User: The target is Natterin-3 from Zophobas morio.

Target sequence: MRDTAILKIQNEHHLKEKQGGIVAKLERGIHNLKSHIKRQESEEDHHWVYFTTLWDSPLPKNIVQGGVDVDGHAIYVGRAHYSGDLLPIKVIPEKKAGFAAYNCKEHQLCNFEVLCAKNVSWVLSHGGHTHRGALKGGHTSTGESLYIGRVHHEGSLTVGKIHPSHHVCYIPFGGEEIAYSEYEVLVLRA

Starting minibinder: MISREEAARLILEIAKEFLPNARSEEERRAIIFRATMAVLDELGIPDPTDEIFEEVMERYYSQ

Structure prediction before any mutation:
């Protein structure tokens, strides 16, 4: 059955099937949104919570700290869409930003999701490998899964994205996207 | 190819179905943000989340 929101959008915006199956894509998006809202009402071992740095926001319960920046500020785990990818990001509320590594650069964001979970651990890995129980933190525009990593870098412990086919964890640091072949992987404990 | 402006309008229309579930402006903002991410992901729009989301929020507040 066609979603009521889709029927309204078709009528108001005069969308046509010739536009690359846009109606079907929107239907999947609405389905995923409904599933997300439903999961927010259930008890799970983790969930993603909207967070903004545009104003002072309290940290949600059980926010996951992944590391510490060079100046001692806590680094939390987040995710955001950037340039077609869903990316794991580092979140530093004291700097009023999240930071994503993409296309050789560090990119700053003010709106994203932060990870909340009670039972996580960090496990050493390398070469793009992960572990059973690794939390998927995102995906590329072509559908490759991205995982949450962290790396000791120049006095920091910095959160980044593990890109399996590139054999590295990328971290956003100092305006750049920096690659490491050795890193820790965020794993959910049962 | 959908423009940023048209994407913002579509995102808001999708989000409106779910806004009655919200009990605060913070929750409404979170719902609109999640709708933004869902549409960006499905349509493959390359713009950063912040740029499109803020346009959606501007439209929301102008109504």

Advisor: Every structure and effect described here comes from computational prediction, not measurement.

User: What does Leu10Tyr do to the binder in the first trial?

Advisor: It is predicted to destabilize the complex. Tyrosine keeps leucine's contacts with the target's Ile9 and His13 and adds Leu26, while binder Asp50 loses target Leu109. These contacts do not clearly explain the decline.

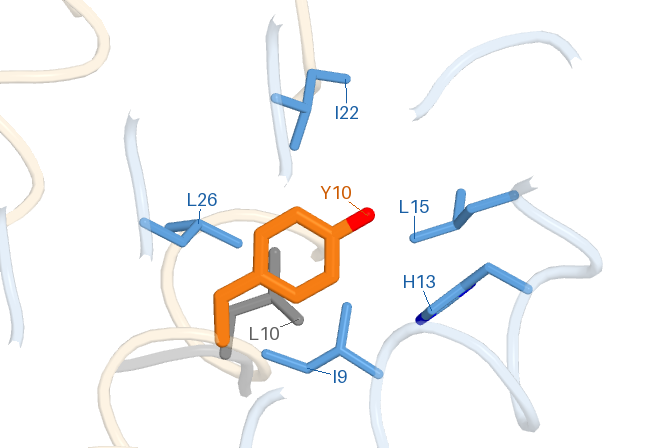
Leu10Tyr near target Ile9, His13 and Leu26, with the old side chain gray, the new one orange and target residues blue. Here and below, any dashes link polar atoms that lie close in one sampled model; some don't hold up in repeat predictions, and the text doesn't count them.

User: How about Arg34Lys, in the second helix?

Advisor: This replacement is expected to help. Lysine keeps the salt bridge to target Glu113 and exchanges arginine's contacts with Leu33 and His36 for a hydrogen bond to the Trp48 backbone. Its smaller charged tip may fit this spot better. The variant becomes the parent sequence for further trials.

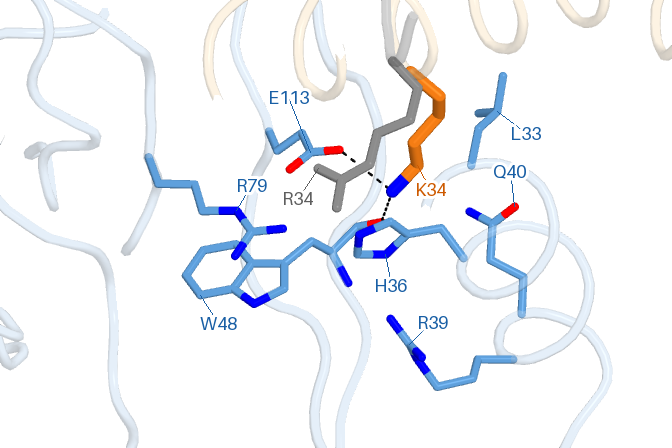
Arg34Lys among target His36, Trp48, Arg79 and Glu113.

User: And Glu13Ala/Arg29Gln?

Advisor: The pair scores below the parent sequence. Position 13 only grazes the target either way. Arg29 hydrogen-bonds to target Tyr50 and Asn111, whereas glutamine retains only packing against Trp55. Those lost bonds are a plausible cause, though not isolated here.

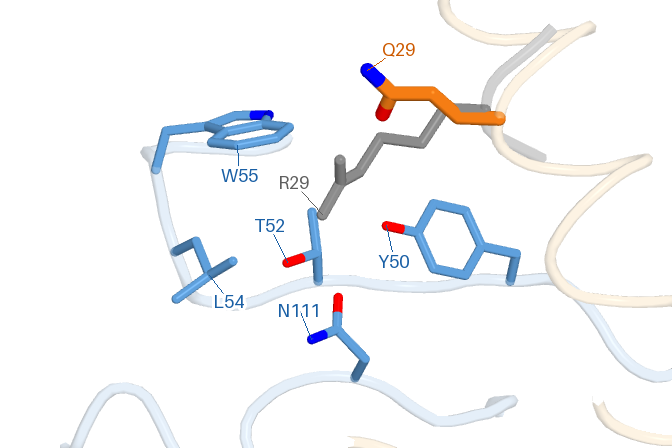
Arg29Gln beside target Tyr50, Trp55 and Asn111.

User: What about Glu13Ala/Ile45Val?

Advisor: That is expected to hurt. Ala13 rests against target Ile9, and loop position 45 still just brushes Gly84. Binder Asp50 loses its packing on target Cys110, but neither replacement is clearly responsible.

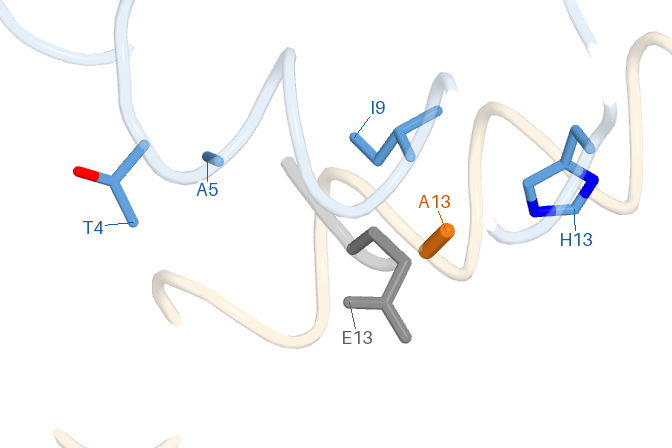
Glu13Ala near target Ala5 and Ile9.

User: What happens with Asp50Ala?

Advisor: It is predicted to destabilize the complex severely, leaving no reliable binding arrangement. Aspartate, in the third helix, hydrogen-bonds to the target's Asn111 side chain and the Cys110 and Asn111 backbone. Alanine's methyl group cannot make these bonds, suggesting that they anchor the binder.

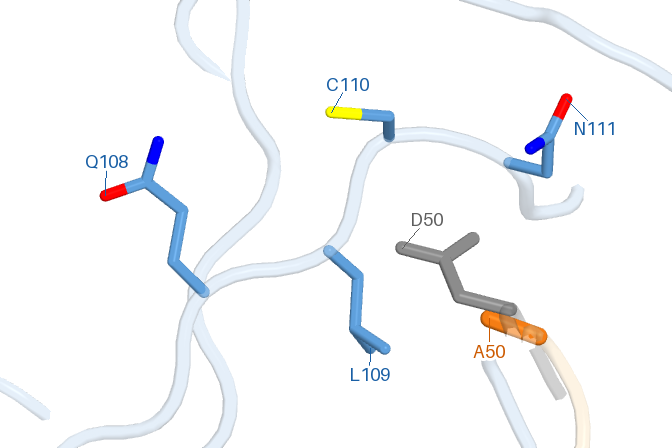
Asp50Ala laid onto the earlier pose, beside target Leu109, Cys110 and Asn111.

User: How does Ile2Leu/Thr49Ser fare?

Advisor: It scores far below the parent sequence. Leu2 packs more fully against target Ile22, but Ser49 loses threonine's hydrogen bonds to the His81 backbone. Binder Pro46 also loses its backbone bond to target Ser83. That edge of the interface appears to loosen, and either replacement could contribute.

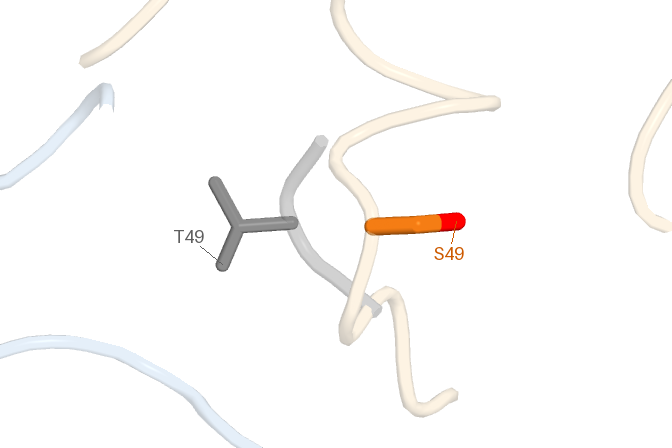
Thr49Ser, with the old binder laid onto the new pose and no target residue near enough to draw.

User: And Leu43Phe/Thr49Ser?

Advisor: Together they are predicted to stabilize the complex. Phe43 extends leucine's packing on target Lys25 to Leu26, plausibly covering more of that helix's nonpolar surface. Ser49 keeps the backbone bonds to target His81 and packs against it, so serine need not disrupt this edge. Binder Glu54 also gains a hydrogen bond to target Asn111. The credit cannot be divided, and both replacements join Lys34 in the parent sequence.

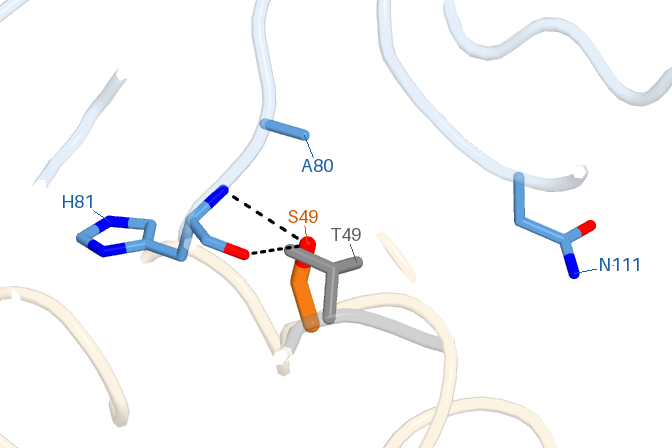
Thr49Ser beside target Ala80, His81 and Asn111.

User: What does Arg23Lys/Ala38Ile do?

Advisor: It scores about level with the parent sequence. Position 23 stays clear of the target. Ile38 packs on target Gly29, Asn32 and Leu33, where alanine only grazed Gly29. However, binder Lys34 and Glu42 lose their hydrogen bonds to target Trp48 and Asn32, perhaps cancelling the gain.

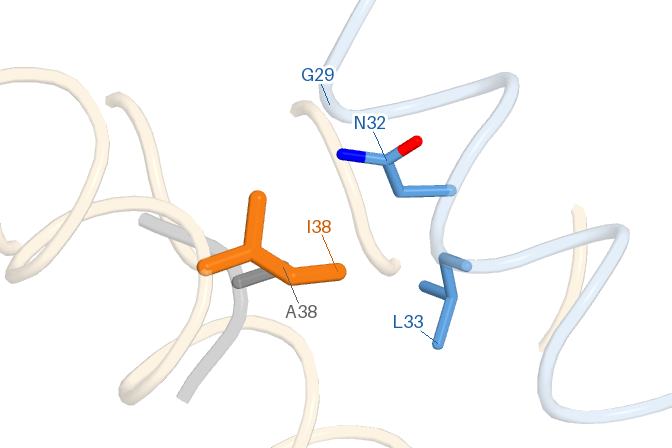
Ala38Ile facing target Gly29, Asn32 and Leu33.

User: And Glu26Asp/Glu42Met?

Advisor: Little change is predicted. Position 26 makes no lasting contact. Met42 gives up glutamate's salt bridge to target Arg28 and hydrogen bond to Asn32, keeps Gly29, and adds a backbone hydrogen bond with Lys25. The salt bridge therefore seems dispensable.

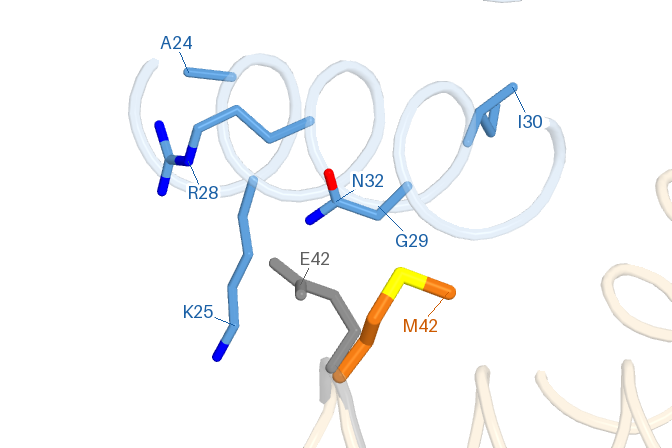
Glu42Met near target Lys25, Arg28, Gly29 and Asn32.

User: What does Leu10Tyr do in the current parent sequence?

Advisor: It is expected to hurt badly, and no dependable docking emerges. Leu10 now packs against target Leu26, as does binder Phe43. A bulkier, more polar ring may be hard to accommodate there.

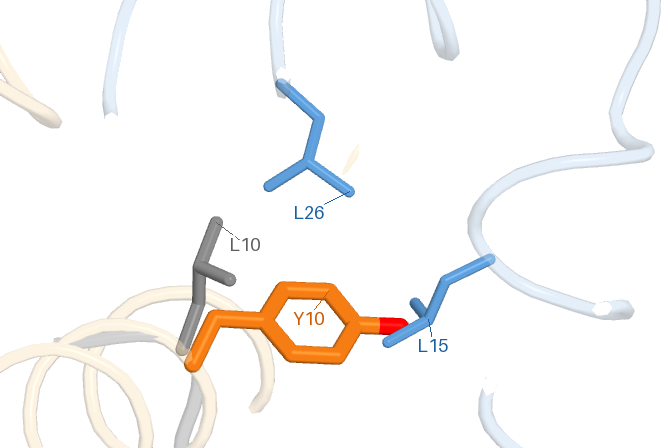
Leu10Tyr laid onto the earlier pose, near target Leu15 and Leu26.

User: How about Arg29Gln alone?

Advisor: It is predicted to destabilize the complex. Glutamine keeps the packing on target Tyr50 and Trp55 and the hydrogen bond to Tyr50, but loses the bond to Asn111, as does binder Glu54. Arginine's length and multiple donors probably let it bridge both target residues.

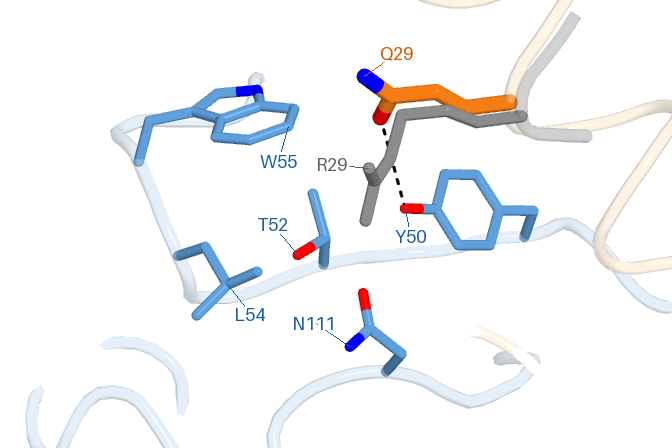
Arg29Gln with target Tyr50, Trp55 and Asn111.

User: And Glu42Gln/Asp50Arg?

Advisor: This scores far below the parent sequence, with no trustworthy placement of the binder. Since position 42 tolerated methionine, suspicion falls on Arg50, whose long, positive side chain cannot accept hydrogen bonds as aspartate presumably does at target Cys110 and Asn111.

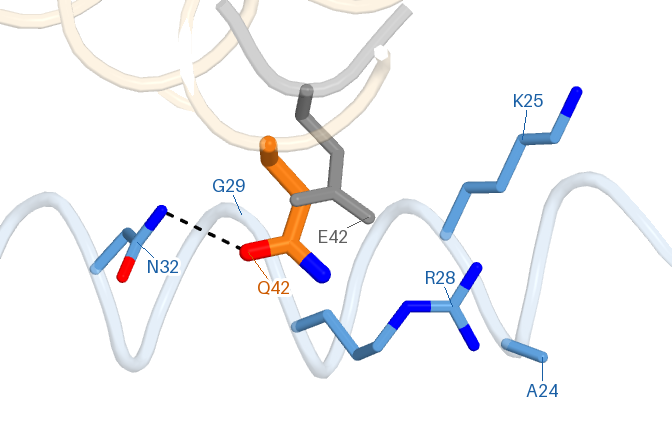
Glu42Gln near target Arg28, Gly29 and Asn32.

User: What about Arg29Tyr/Met37Phe?

Advisor: The pair is predicted to destabilize the complex substantially. Tyr29 packs on target Tyr50 and Trp55 but makes neither of arginine's hydrogen bonds. Phe37 adds target Arg79 and Leu86 to methionine's contacts with His81 and Glu113, while binder Asp41 loses its packing on His81. Lost bonds, crowding or both could be responsible.

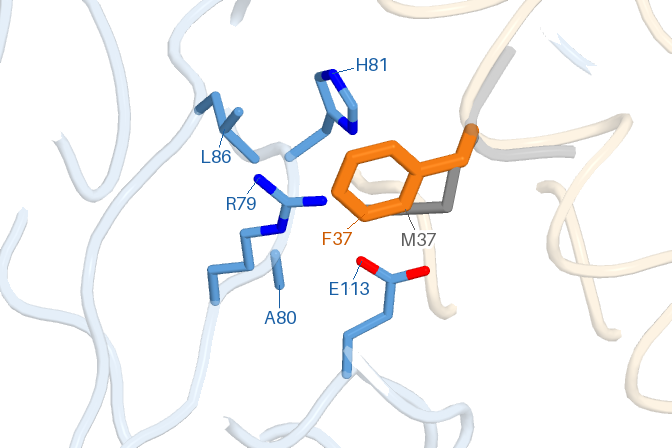
Met37Phe among target Arg79, His81, Leu86 and Glu113.

User: How does Ala38Ile/Pro48Ser do?

Advisor: It is expected neither to help nor to hurt. Ile38 again gains packing on the target helix while binder Lys34 and Glu42 each lose a hydrogen bond. Ser48 rests on target Tyr82 as proline did, so the ring seems unnecessary.

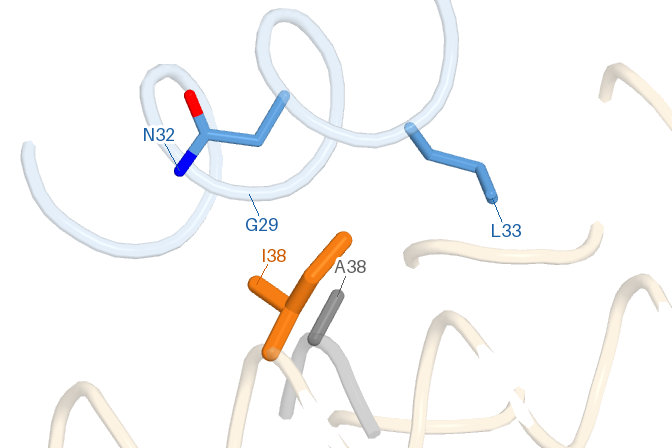
Ala38Ile against target Gly29, Asn32 and Leu33.

User: And Glu26Arg?

Advisor: The score is essentially unchanged. Glutamate has no persistent target contact, and arginine only skims target Tyr50 and Pro58, so charge seems to matter little at this peripheral position.

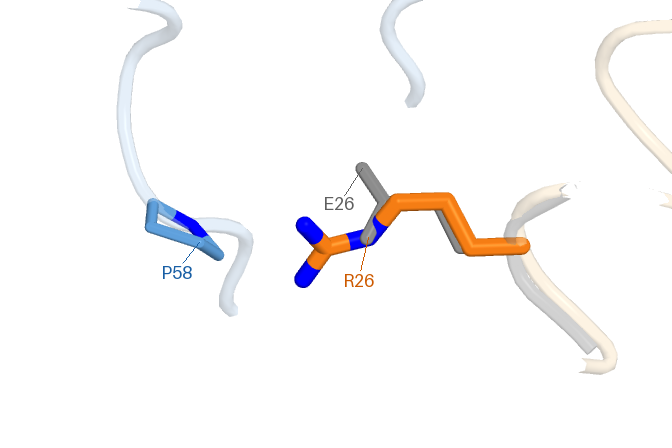
Glu26Arg near target Pro58.

User: What happens with Lys34Arg/Ser49Thr?

Advisor: Restoring these starting residues is expected to hurt considerably. Arg34 hydrogen-bonds to target Gln40, abandoning lysine's links to Trp48 and Glu113. Thr49 keeps the backbone bonds to target His81 but not the packing. Phe43 remains, so it apparently cannot sustain the gains alone.

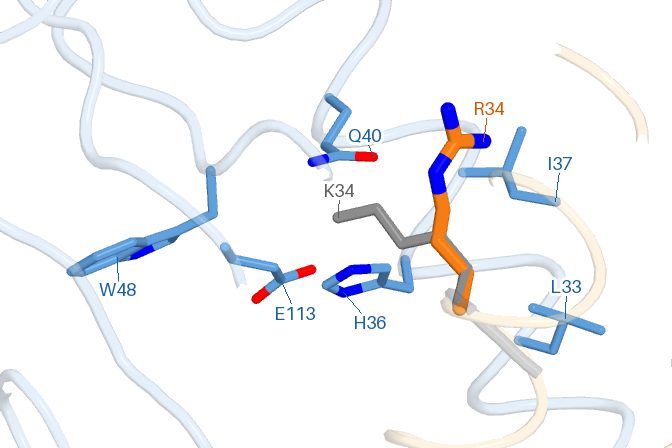
Lys34Arg among target His36, Gln40, Trp48 and Glu113.

User: And Glu6Tyr/Phe43Trp?

Advisor: That variant scores well below the parent sequence. Position 6 exchanges a glancing contact with target Lys18 for one with Leu26. Trp43 loses phenylalanine's packing on Lys25 and Leu26 and finds no stable substitute. The larger ring may not fit, though Tyr6 could also contribute.

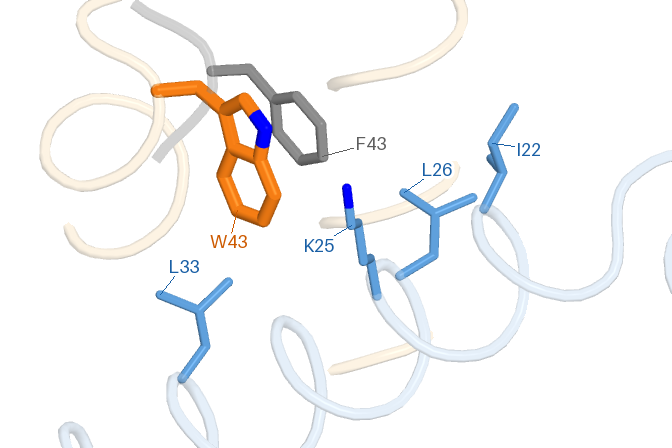
Phe43Trp near target Ile22, Lys25 and Leu26.

User: What does Glu17Met/Glu54Arg do?

Advisor: No clear change in stability is predicted, although the binder shifts. Position 17 stays marginal, and Arg54 loses glutamate's hydrogen bond to target Asn111. Binder Ile14 and Phe18 trade target Ile30 and Leu33 for Ile22, Val23 and Leu26, suggesting that the first helix can settle on alternative nonpolar patches.

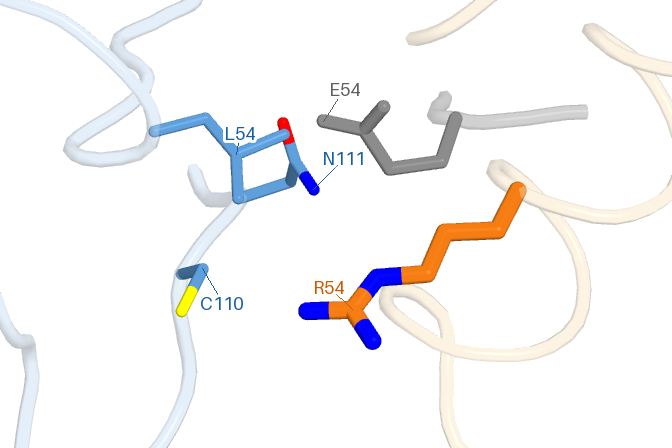
Glu54Arg beside target Cys110 and Asn111.

User: Which design is best overall, and what does this target want?

Advisor: The best carries Arg34Lys/Leu43Phe/Thr49Ser. It scores far above the start, with a confidently predicted interface.

Final sequence: MISREEAARLILEIAKEFLPNARSEEERRAIIFKATMAVLDEFGIPDPSDEIFEEVMERYYSQ

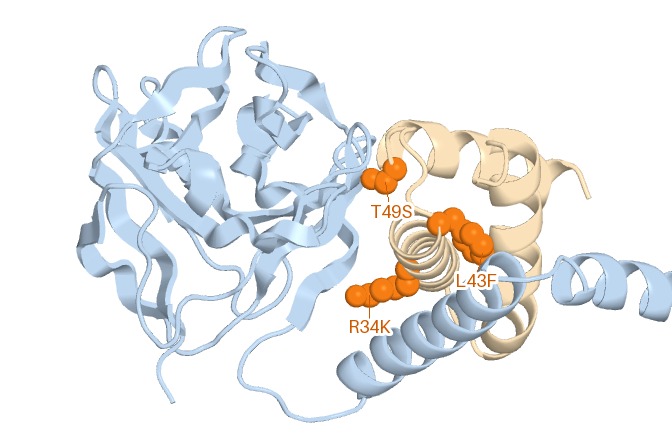
The final complex, with the target pale blue, the binder pale orange and the replaced side chains as orange spheres.

The predictions favor specific polar contacts along the target's strands. On the binder, that means Asp50 at target Cys110 and Asn111, Arg29 bridging Tyr50 and Asn111, and Lys34 reaching Glu113 and Trp48. Position 49 bonds to the target's His81 backbone, with serine favored alongside Phe43.

Nonpolar side chains supply the packing. Binder Leu10, Ile14, Phe18 and Phe43 cover the target helix from Lys25 to Ile37, while Phe33, Met37 and Phe53 lie on the strands, although several of these are never varied. Binder positions 23, 26, 38, 42 and 48 appear tolerant of the replacements tried.

The predictions argue against replacing Asp50 or Arg29, against tyrosine at position 10 and, less certainly, against phenylalanine at 37 or tryptophan at 43. Extra packing tends to bring no predicted benefit when hydrogen bonds are lost with it.